Redesigning a nanobody against small ubiquitin-related modifier

The target is small ubiquitin-related modifier (SUMO) from Ditrysia: MSDEKKGESEHINLKVLGQDNAIVQFKIKKHTPLRKLMNAYCDRAGLSMQVVRFRFDGQPINENDTPTSLEMEEGDTIEVYQQQTGGAPLV

The starting binder is this nanobody: EVQLVESGGGLVQPGRSLTLSCAASGFTIENIVMGWYRQAPGKQRELVAAISPDIIMQADSVKGRFTISRDNAKNSIYLQMNSLRPEDTALYYCAAEDKRLGKDYWGQGTQVTVSS

Folding the sequences together gives this model.
Amino acid sequence: MSDEKKGESEHINLKVLGQDNAIVQFKIKKHTPLRKLMNAYCDRAGLSMQVVRFRFDGQPINENDTPTSLEMEEGDTIEVYQQQTGGAPLV
Amino acid sequence: EVQLVESGGGLVQPGRSLTLSCAASGFTIENIVMGWYRQAPGKQRELVAAISPDIIMQADSVKGRFTISRDNAKNSIYLQMNSLRPEDTALYYCAAEDKRLGKDYWGQGTQVTVSS
């Protein structure tokens, strides 16, 4: 049905999974640069973009990537990892 | 002067619905990240949902039950809360982020209590 594509074909729902297993749901337009999602996540999670990395399907997400450019599908998950700094602890 | 005034909280039974409203004054919300946060007794404040022109965010725990919306003409945001559960009991805050000044603005909160 052509009418069921209105609005929903412009947007995609994505999950962002943090290392604490918390999930934040995002709804964004398919051509929105993922930089905006990454910034929004960091701002609300109290994290710095400099200390976290975002991955989709194990691949790094670049700031100009879009849901469309990465061929993301409804309900797909973006994973957030904190970048390790310094050496391994003795513990 | 920036003010955020929440309303719509109350005592309700599980499974019922409430609509929270937040009226902003002292600025126009159209290009501002606006959000709802909640804090239950003994817990840290947590994001419930946030909205900007480009993005809607929400906690996974409220997906499918809560919906954030904005009305630029009324300079307000709303939180429609359906299928309320006892764990949704909290003080709900409206917040606005002003990235140009590095400030967050907060309302005083509206209490939502879900109890049989």
């Amino acid at each position: 049905m052509s009418d069921e594509k209105k609005g929903e074909s412009e947007h995609i729902n994505l999950k962002v999974l943090g290392q604490d297993n918390a999930i934040v749901q995002f709804k964004i337009k398919k051509h929105t640069p993922l930089r905006k999602l990454m910034n929004a996540y960091c701002d609300r999670a109290g994290l710095s973009m400099q200390v976290v990395r975002f991955r989709f399907d194990g691949q790094p997400i670049n700031e100009n990537d879009t849901p469309t450019s990465l061929e993301m599908e409804e309900g797909d998950t973006i994973e957030v990892y904190q970048q390790q700094t310094g050496g391994a602890p003795l513990v | 002067e920036v003010q955020l005034v929440e309303s719509g909280g109350g005592l309700v039974q599980p499974g019922r619905s409430l609509t929270l409203s937040c009226a902003a004054s002292g600025f126009t919300i159209e290009n501002i990240v606006m959000g709802w946060y909640r804090q239950a007794p003994g817990k840290q404040r947590e994001l419930v949902a946030a909205i900007s022109p480009d993005i809607i965010m929400q906690a996974d725990s409220v997906k499918g039950r809560f919906t954030i919306s904005r009305d630029n003409a009324k300079n307000s945001i709303y939180l429609q809360m359906n299928s309320l559960r006892p764990e949704d009991t909290a003080l709900y805050y409206c917040a606005a982020e002003d990235k140009r000044l590095g400030k967050d603005y907060w309302g005083q909160g509206t209490q939502v209590t879900v109890s049989s």

The site combines a target strand, Ile23 to Lys29, with a helix bearing Lys36, Leu37, Ala40, Asp43 and Arg44. The binder's CDR2 pairs with the strand through its backbone and places side chains in the groove between strand and helix. Residues are numbered sequentially along each chain, not by an antibody scheme.

All structures and effects here come from comparing computed models, and none is measured. Each design is made from the best one so far, called the template.

1. Binder Ile55, which sits among target Phe26, Ile28, Lys36 and Leu37, is mutated to Arg. Predicted affinity decreases sharply, and the binder cannot be placed reliably. The mostly nonpolar groove probably resists burying a charge, especially beside a lysine. The template stays.

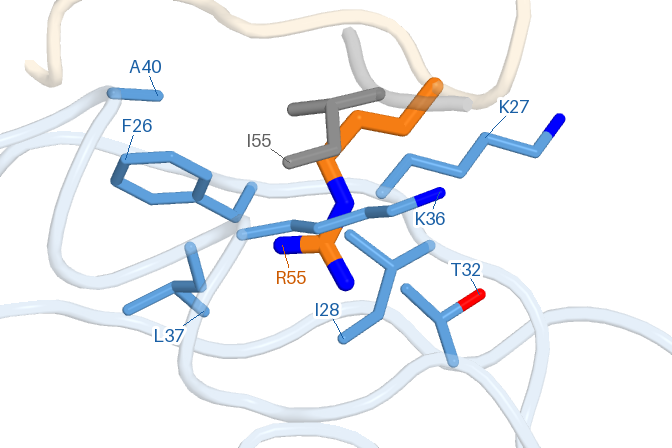
Ile55 to Arg, overlaid on the template's pose, with the old side chain gray, the new one orange and target residues including Phe26, Ile28 and Leu37 blue. Here and below, any dashes link polar atoms that lie close in one sampled model; the discussion ignores those that don't recur across predictions.

2. The mutation is Gln58 to Ser. The glutamine rests against target Gln25, and their backbones share a hydrogen bond. The change is predicted to strengthen binding, and this design becomes the template. Serine keeps the backbone bond and gives up the packing, which suggests that strand pairing matters more here than side-chain contact.

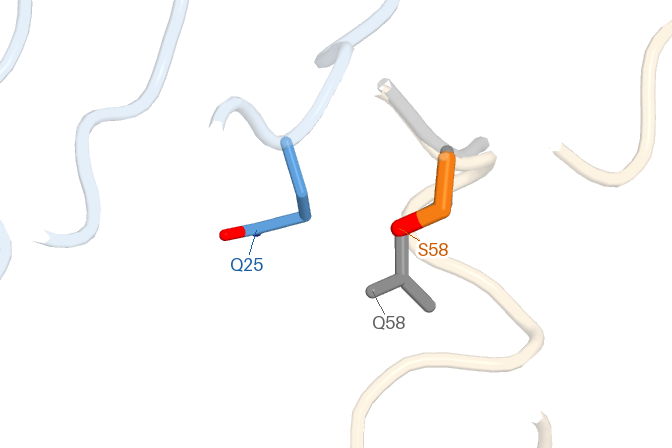
Gln58 to Ser beside target Gln25.

3. Ile56 to Lys alters a residue that lies against target Lys27 and pairs with its backbone. The modelled interface deteriorates greatly, so Ile56 is kept. The backbone bond survives but the packing goes, and setting two lysines side by side probably adds repulsion.

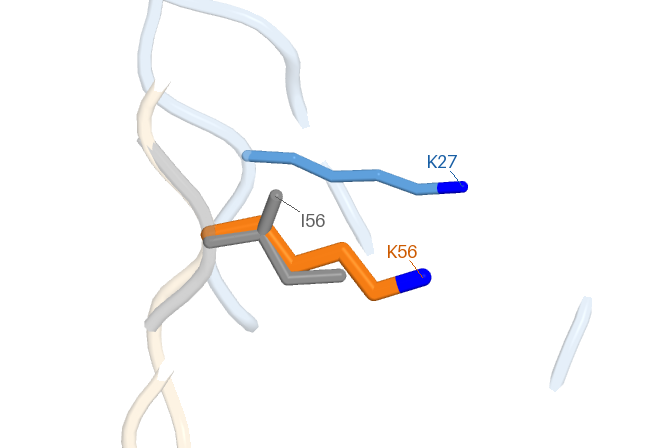
Ile56 to Lys beside target Lys27.

4. This design combines Val33 to Pro, Met57 to Glu and Ser58 to Gln. Val33 grazes target Arg44, Met57 contacts target Val24, Phe26, Ala40 and Arg44, and Ser58 pairs with target Gln25. The set is computed to be unfavorable and is dropped. Pro33 makes no lasting contact, Gln58 regains its packing, and Glu57 forms a salt bridge to target Arg44 but leaves Ala40. The bridge may not repay placing a carboxylate among nonpolar groups, though the mutations' effects cannot be separated.

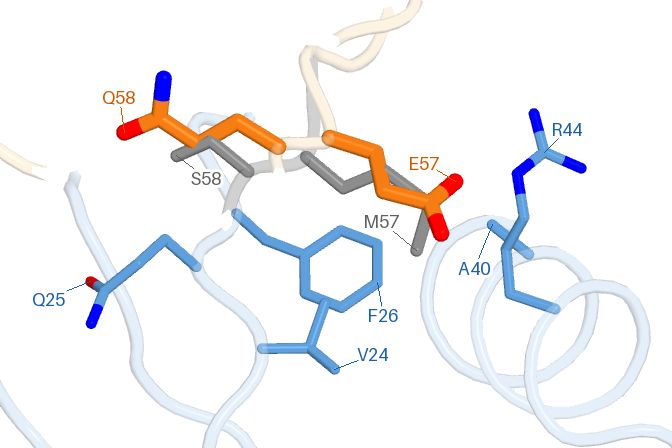
Met57 to Glu and Ser58 to Gln, with target Val24, Gln25, Phe26, Ala40 and Arg44.

5. Ser58, which meets target Gln25 through its backbone alone, is mutated to Phe. The predicted effect is negative, and serine stays. The ring lies against Gln25 with the backbone bond intact, so added contact again brings no benefit here.

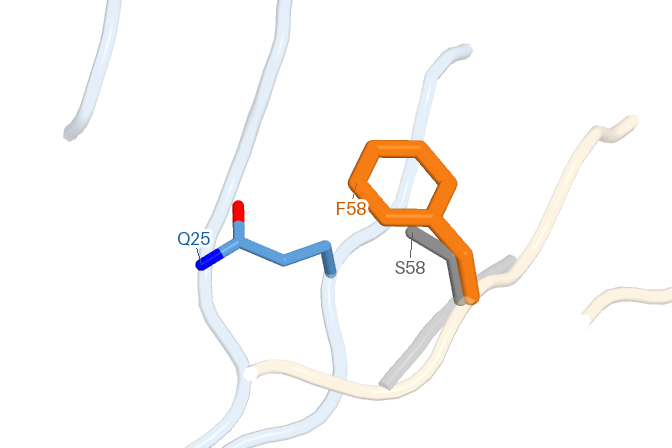
Ser58 to Phe next to target Gln25.

6. Asp54 to Ser, Ile55 to Val and Ser58 to Tyr come together. The old residues provide, respectively, a salt bridge to target Lys36, groove packing and the bond to target Gln25. The design is predicted to weaken binding greatly and is set aside. No dependable pose emerges. Losing the charge while shrinking a groove residue may contribute, but neither is tested alone here.

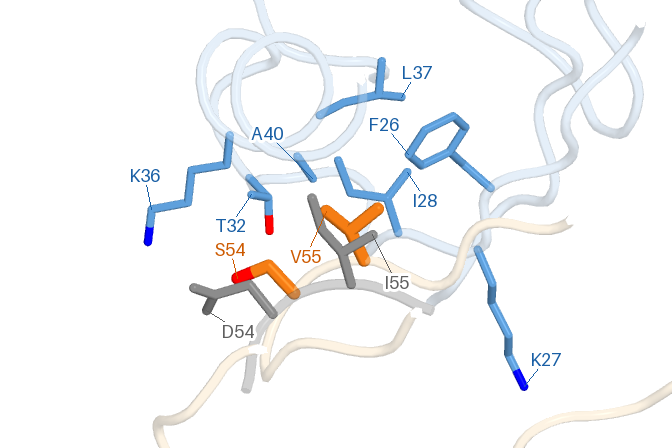
Ile55 to Val and Asp54 to Ser near target Phe26, Ile28, Lys36 and Leu37.

7. Ser58 to Val replaces the backbone partner of target Gln25. Predicted affinity decreases steeply, leaving the template unchanged. The bond persists, and binder Asp60 even gains a backbone hydrogen bond with target Ile23, so the contacts do not explain the loss.

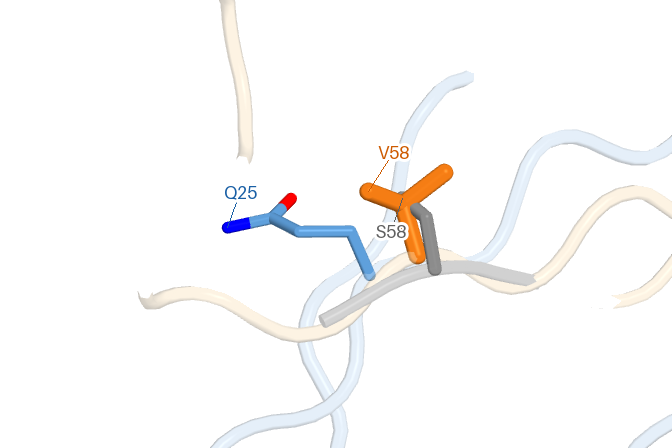
Ser58 to Val beside target Gln25.

8. The mutations are Asp54 to Tyr, Ser58 to Gly and Ala59 to Leu. Asp54 bridges to target Lys36, while Ser58 pairs with target Gln25 and Ala59 just brushes it. The combination is computed to be highly unfavorable and is discarded. Its placement is uncertain, but the missing negative charge and a more flexible glycine backbone are plausible causes.

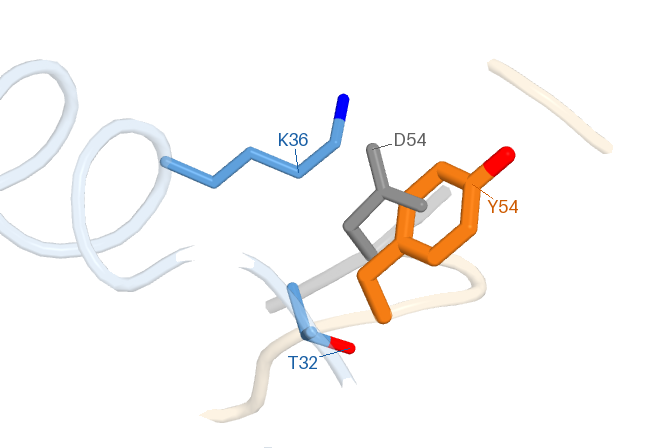
Asp54 to Tyr with target Thr32 and Lys36.

9. In CDR3, Glu97 to Trp removes an acid that lies near the like charge of target Asp43 and forms a salt bridge with target Arg44. The modelled interface deteriorates markedly, and Glu97 is retained. Tryptophan only skims Asp43, the bridge is gone, and binder Met57 loses contact with Arg44. The glutamate's attraction seems to outweigh its repulsion, and it may also hold the arginine in place.

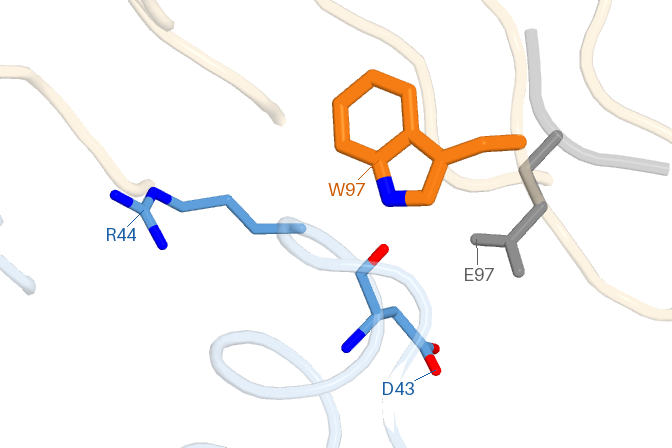
Glu97 to Trp near target Asp43 and Arg44.

10. Asp54, which touches target Lys36 and pairs with its charge, is mutated to Asn. The predicted effect is strongly negative, so the template stands. The binder finds no well-defined position. Because asparagine is nearly the same shape but neutral, a small side chain here appears to depend on its charge.

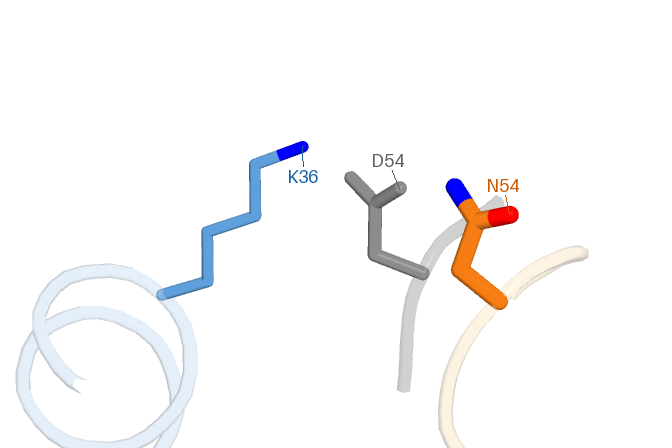
Asp54 to Asn beside target Lys36.

11. Ser58 to Ile changes the residue hydrogen-bonded to target Gln25. This is predicted to weaken binding substantially and is not kept. Isoleucine holds the bond and leans on Gln25, but binder Ile55 loses target Leu37. As valine also fares poorly, branching near the backbone may disturb how CDR2 sits.

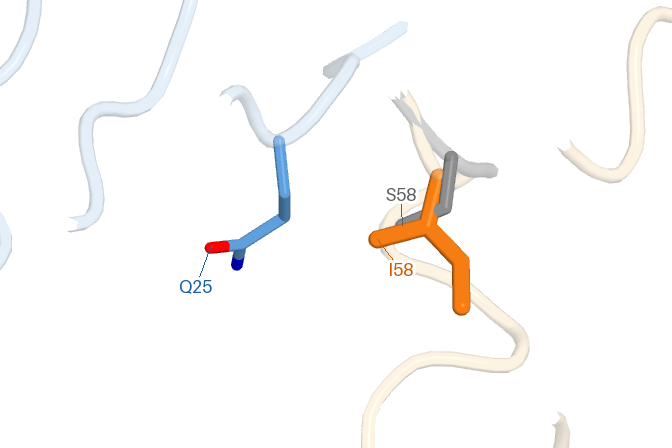
Ser58 to Ile next to target Gln25.

12. This design carries Ile55 to Lys, Ile56 to Asp and Lys99 to Tyr. Ile55 occupies the groove, Ile56 lies along target Lys27, and Lys99 forms a salt bridge with target Asp43. Predicted affinity decreases greatly, and all three are dropped. There is no trustworthy pose to inspect. A positive charge in the groove, as in design 1, is one suspect, and the removed bridge is another.

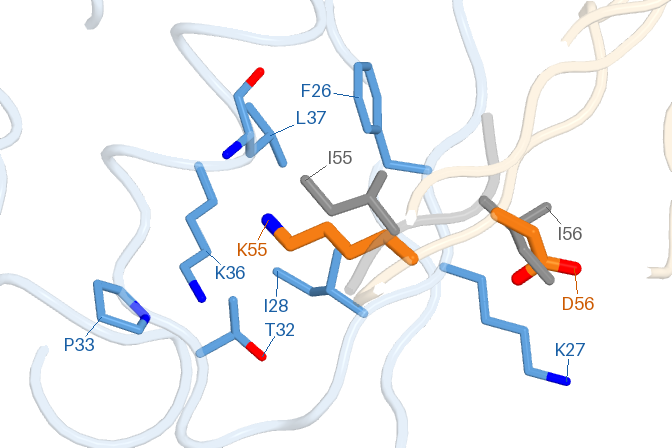
Ile55 to Lys and Ile56 to Asp, overlaid on the template's pose near target Phe26, Lys27, Ile28 and Lys36.

13. Ser58, paired with the backbone of target Gln25, is mutated to Asn. The change is computed to be very unfavorable, and serine remains. The model cannot settle on a binding arrangement, leaving no contacts to explain why so modest a polar substitution costs so much.

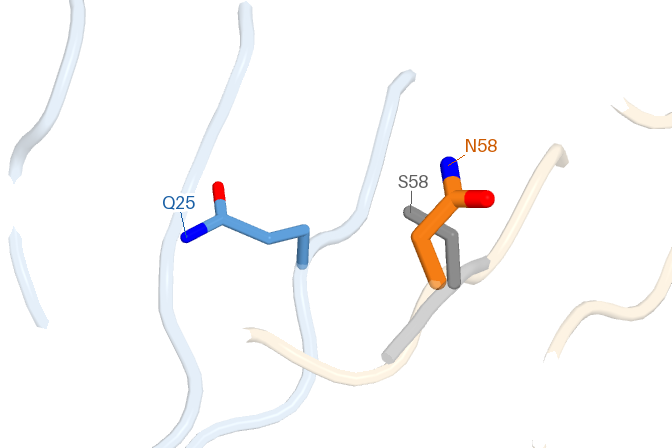
Ser58 to Asn beside target Gln25.

14. Asp54 to Trp, Ile55 to Trp and Ala59 to Leu are made together. The old residues supply the bridge to target Lys36, the groove packing and a faint contact with target Gln25. The modelled interface improves, making this the new template. Trp54 rests on target Lys36, Trp55 contacts target Phe26, Lys36 and Ala40 but not Ile28 or Leu37, and Leu59 has no consistent partner. A broad ring at 55 may span strand and helix well, although the gain belongs to the three mutations jointly.

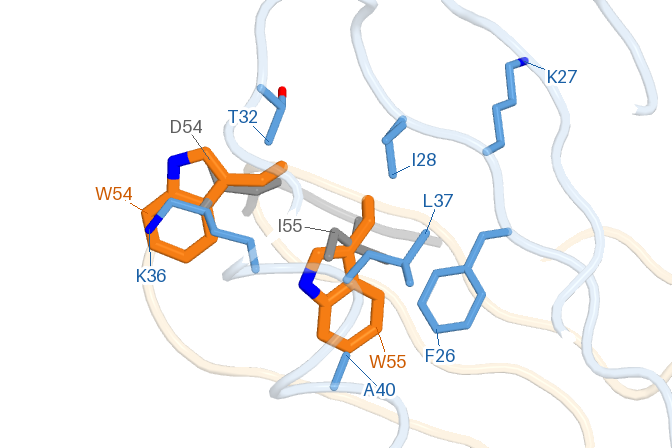
Ile55 to Trp and Asp54 to Trp near target Phe26, Lys36 and Ala40.

15. Trp55 to Leu replaces the ring lying against target Phe26, Lys36 and Ala40. The predicted effect is large and negative, so Trp55 stays. Leucine reaches those same residues plus target Ile28 and Leu37. Touching more neighbors is evidently not enough, and the indole's wide, rigid surface probably fits better.

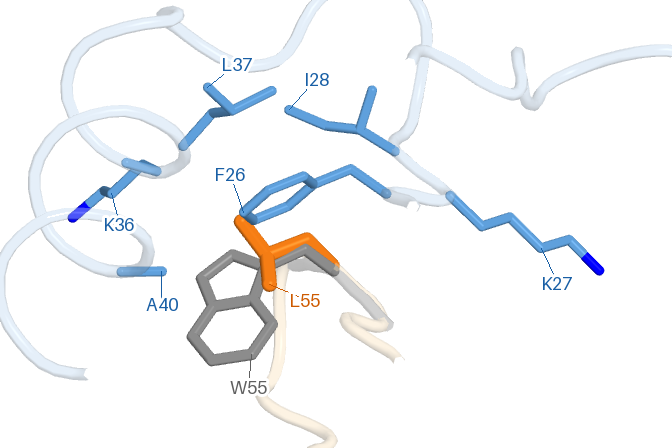
Trp55 to Leu among target Phe26, Ile28, Lys36, Leu37 and Ala40.

16. Ser58 to Gln restores the starting residue where serine pairs with target Gln25. Predicted affinity decreases, and the template keeps serine. Glutamine retains the backbone bond and adds packing. This mirrors design 2, so the preference holds with the new neighboring residues.

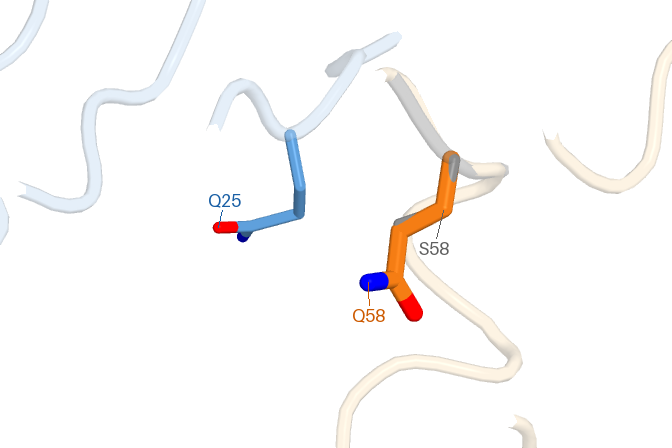
Ser58 to Gln next to target Gln25.

17. Trp54, resting on target Lys36, is mutated back to Asp. The reversion is computed to be favorable and becomes the template. Aspartate keeps the contact and recovers the salt bridge, the likely source of the gain. The benefit in design 14 therefore probably comes from Trp55, Leu59 or both.

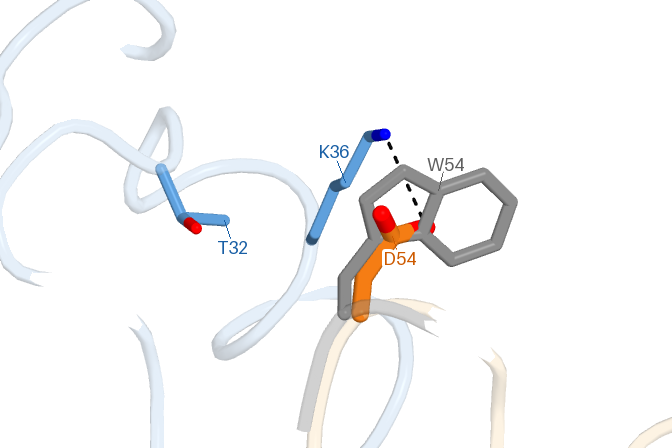
Trp54 to Asp with target Thr32 and Lys36.

18. The mutations are Asp54 to Thr, Ile56 to Leu and Glu97 to Lys. The two acids bridge to target Lys36 and Arg44, and Ile56 pairs with target Lys27. The design is predicted to weaken binding severely and is rejected. Thr54 makes only glancing contacts, Leu56 keeps the pairing and adds packing, and Lys97 makes a backbone hydrogen bond to target Arg44. Binder Asp60 also gains a backbone bond with target Ile23. These additions probably cannot replace the lost salt bridges.

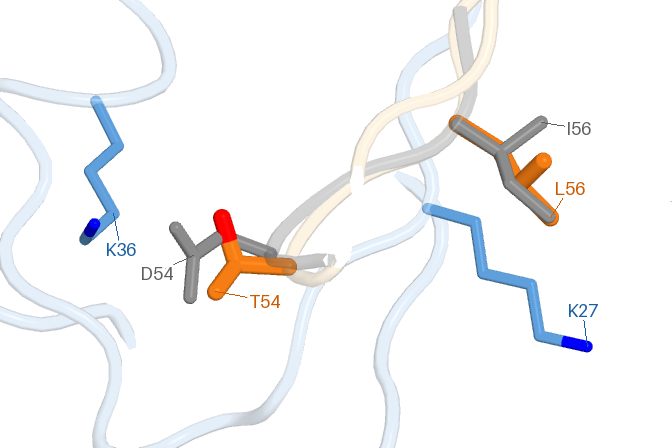
Asp54 to Thr and Ile56 to Leu near target Lys27 and Lys36.

The best overall is design 17, which carries Ile55 to Trp, Gln58 to Ser and Ala59 to Leu. Its interface is modelled with confidence, and its predicted binding is far better than the starting nanobody's.

Its sequence is: EVQLVESGGGLVQPGRSLTLSCAASGFTIENIVMGWYRQAPGKQRELVAAISPDWIMSLDSVKGRFTISRDNAKNSIYLQMNSLRPEDTALYYCAAEDKRLGKDYWGQGTQVTVSS

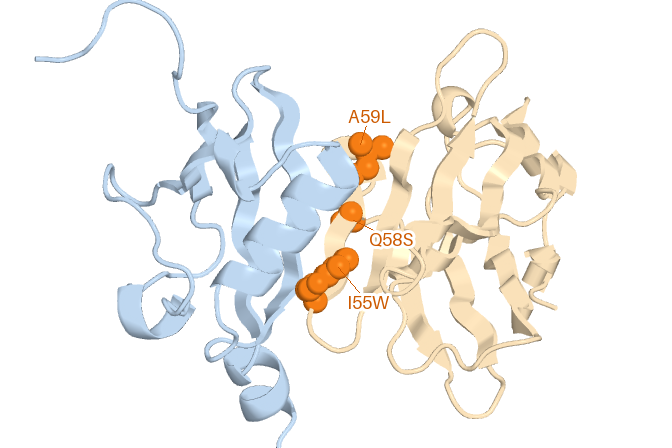
The final complex, with the target pale blue, the binder pale orange and side chains that differ from the start as orange spheres.

Against this target, the predictions favor a CDR2 that pairs with target Lys27 and Gln25 through the backbones of binder positions 56 and 58 and fills the groove from 55 and 57. Position 55 does best with a broad aromatic side chain, Trp, supported by nonpolar Ile56 and Met57. Position 58 prefers small Ser to every larger residue tried. Leu59 is carried along, but its own contribution is unknown.

Around that core, the predictions favor complementary charges: binder Asp54 for target Lys36, Glu97 for target Arg44 and, less directly tested, Lys99 for target Asp43. Binder Asp60 and Lys63, never varied, add hydrogen bonds to target Gln25 and Asn13. The models argue against positive charge at 55 or 56, loss of the acid at 54 or 97, and Val, Ile or Asn at 58, and they give no reason to prefer a side chain merely because it touches more of the target.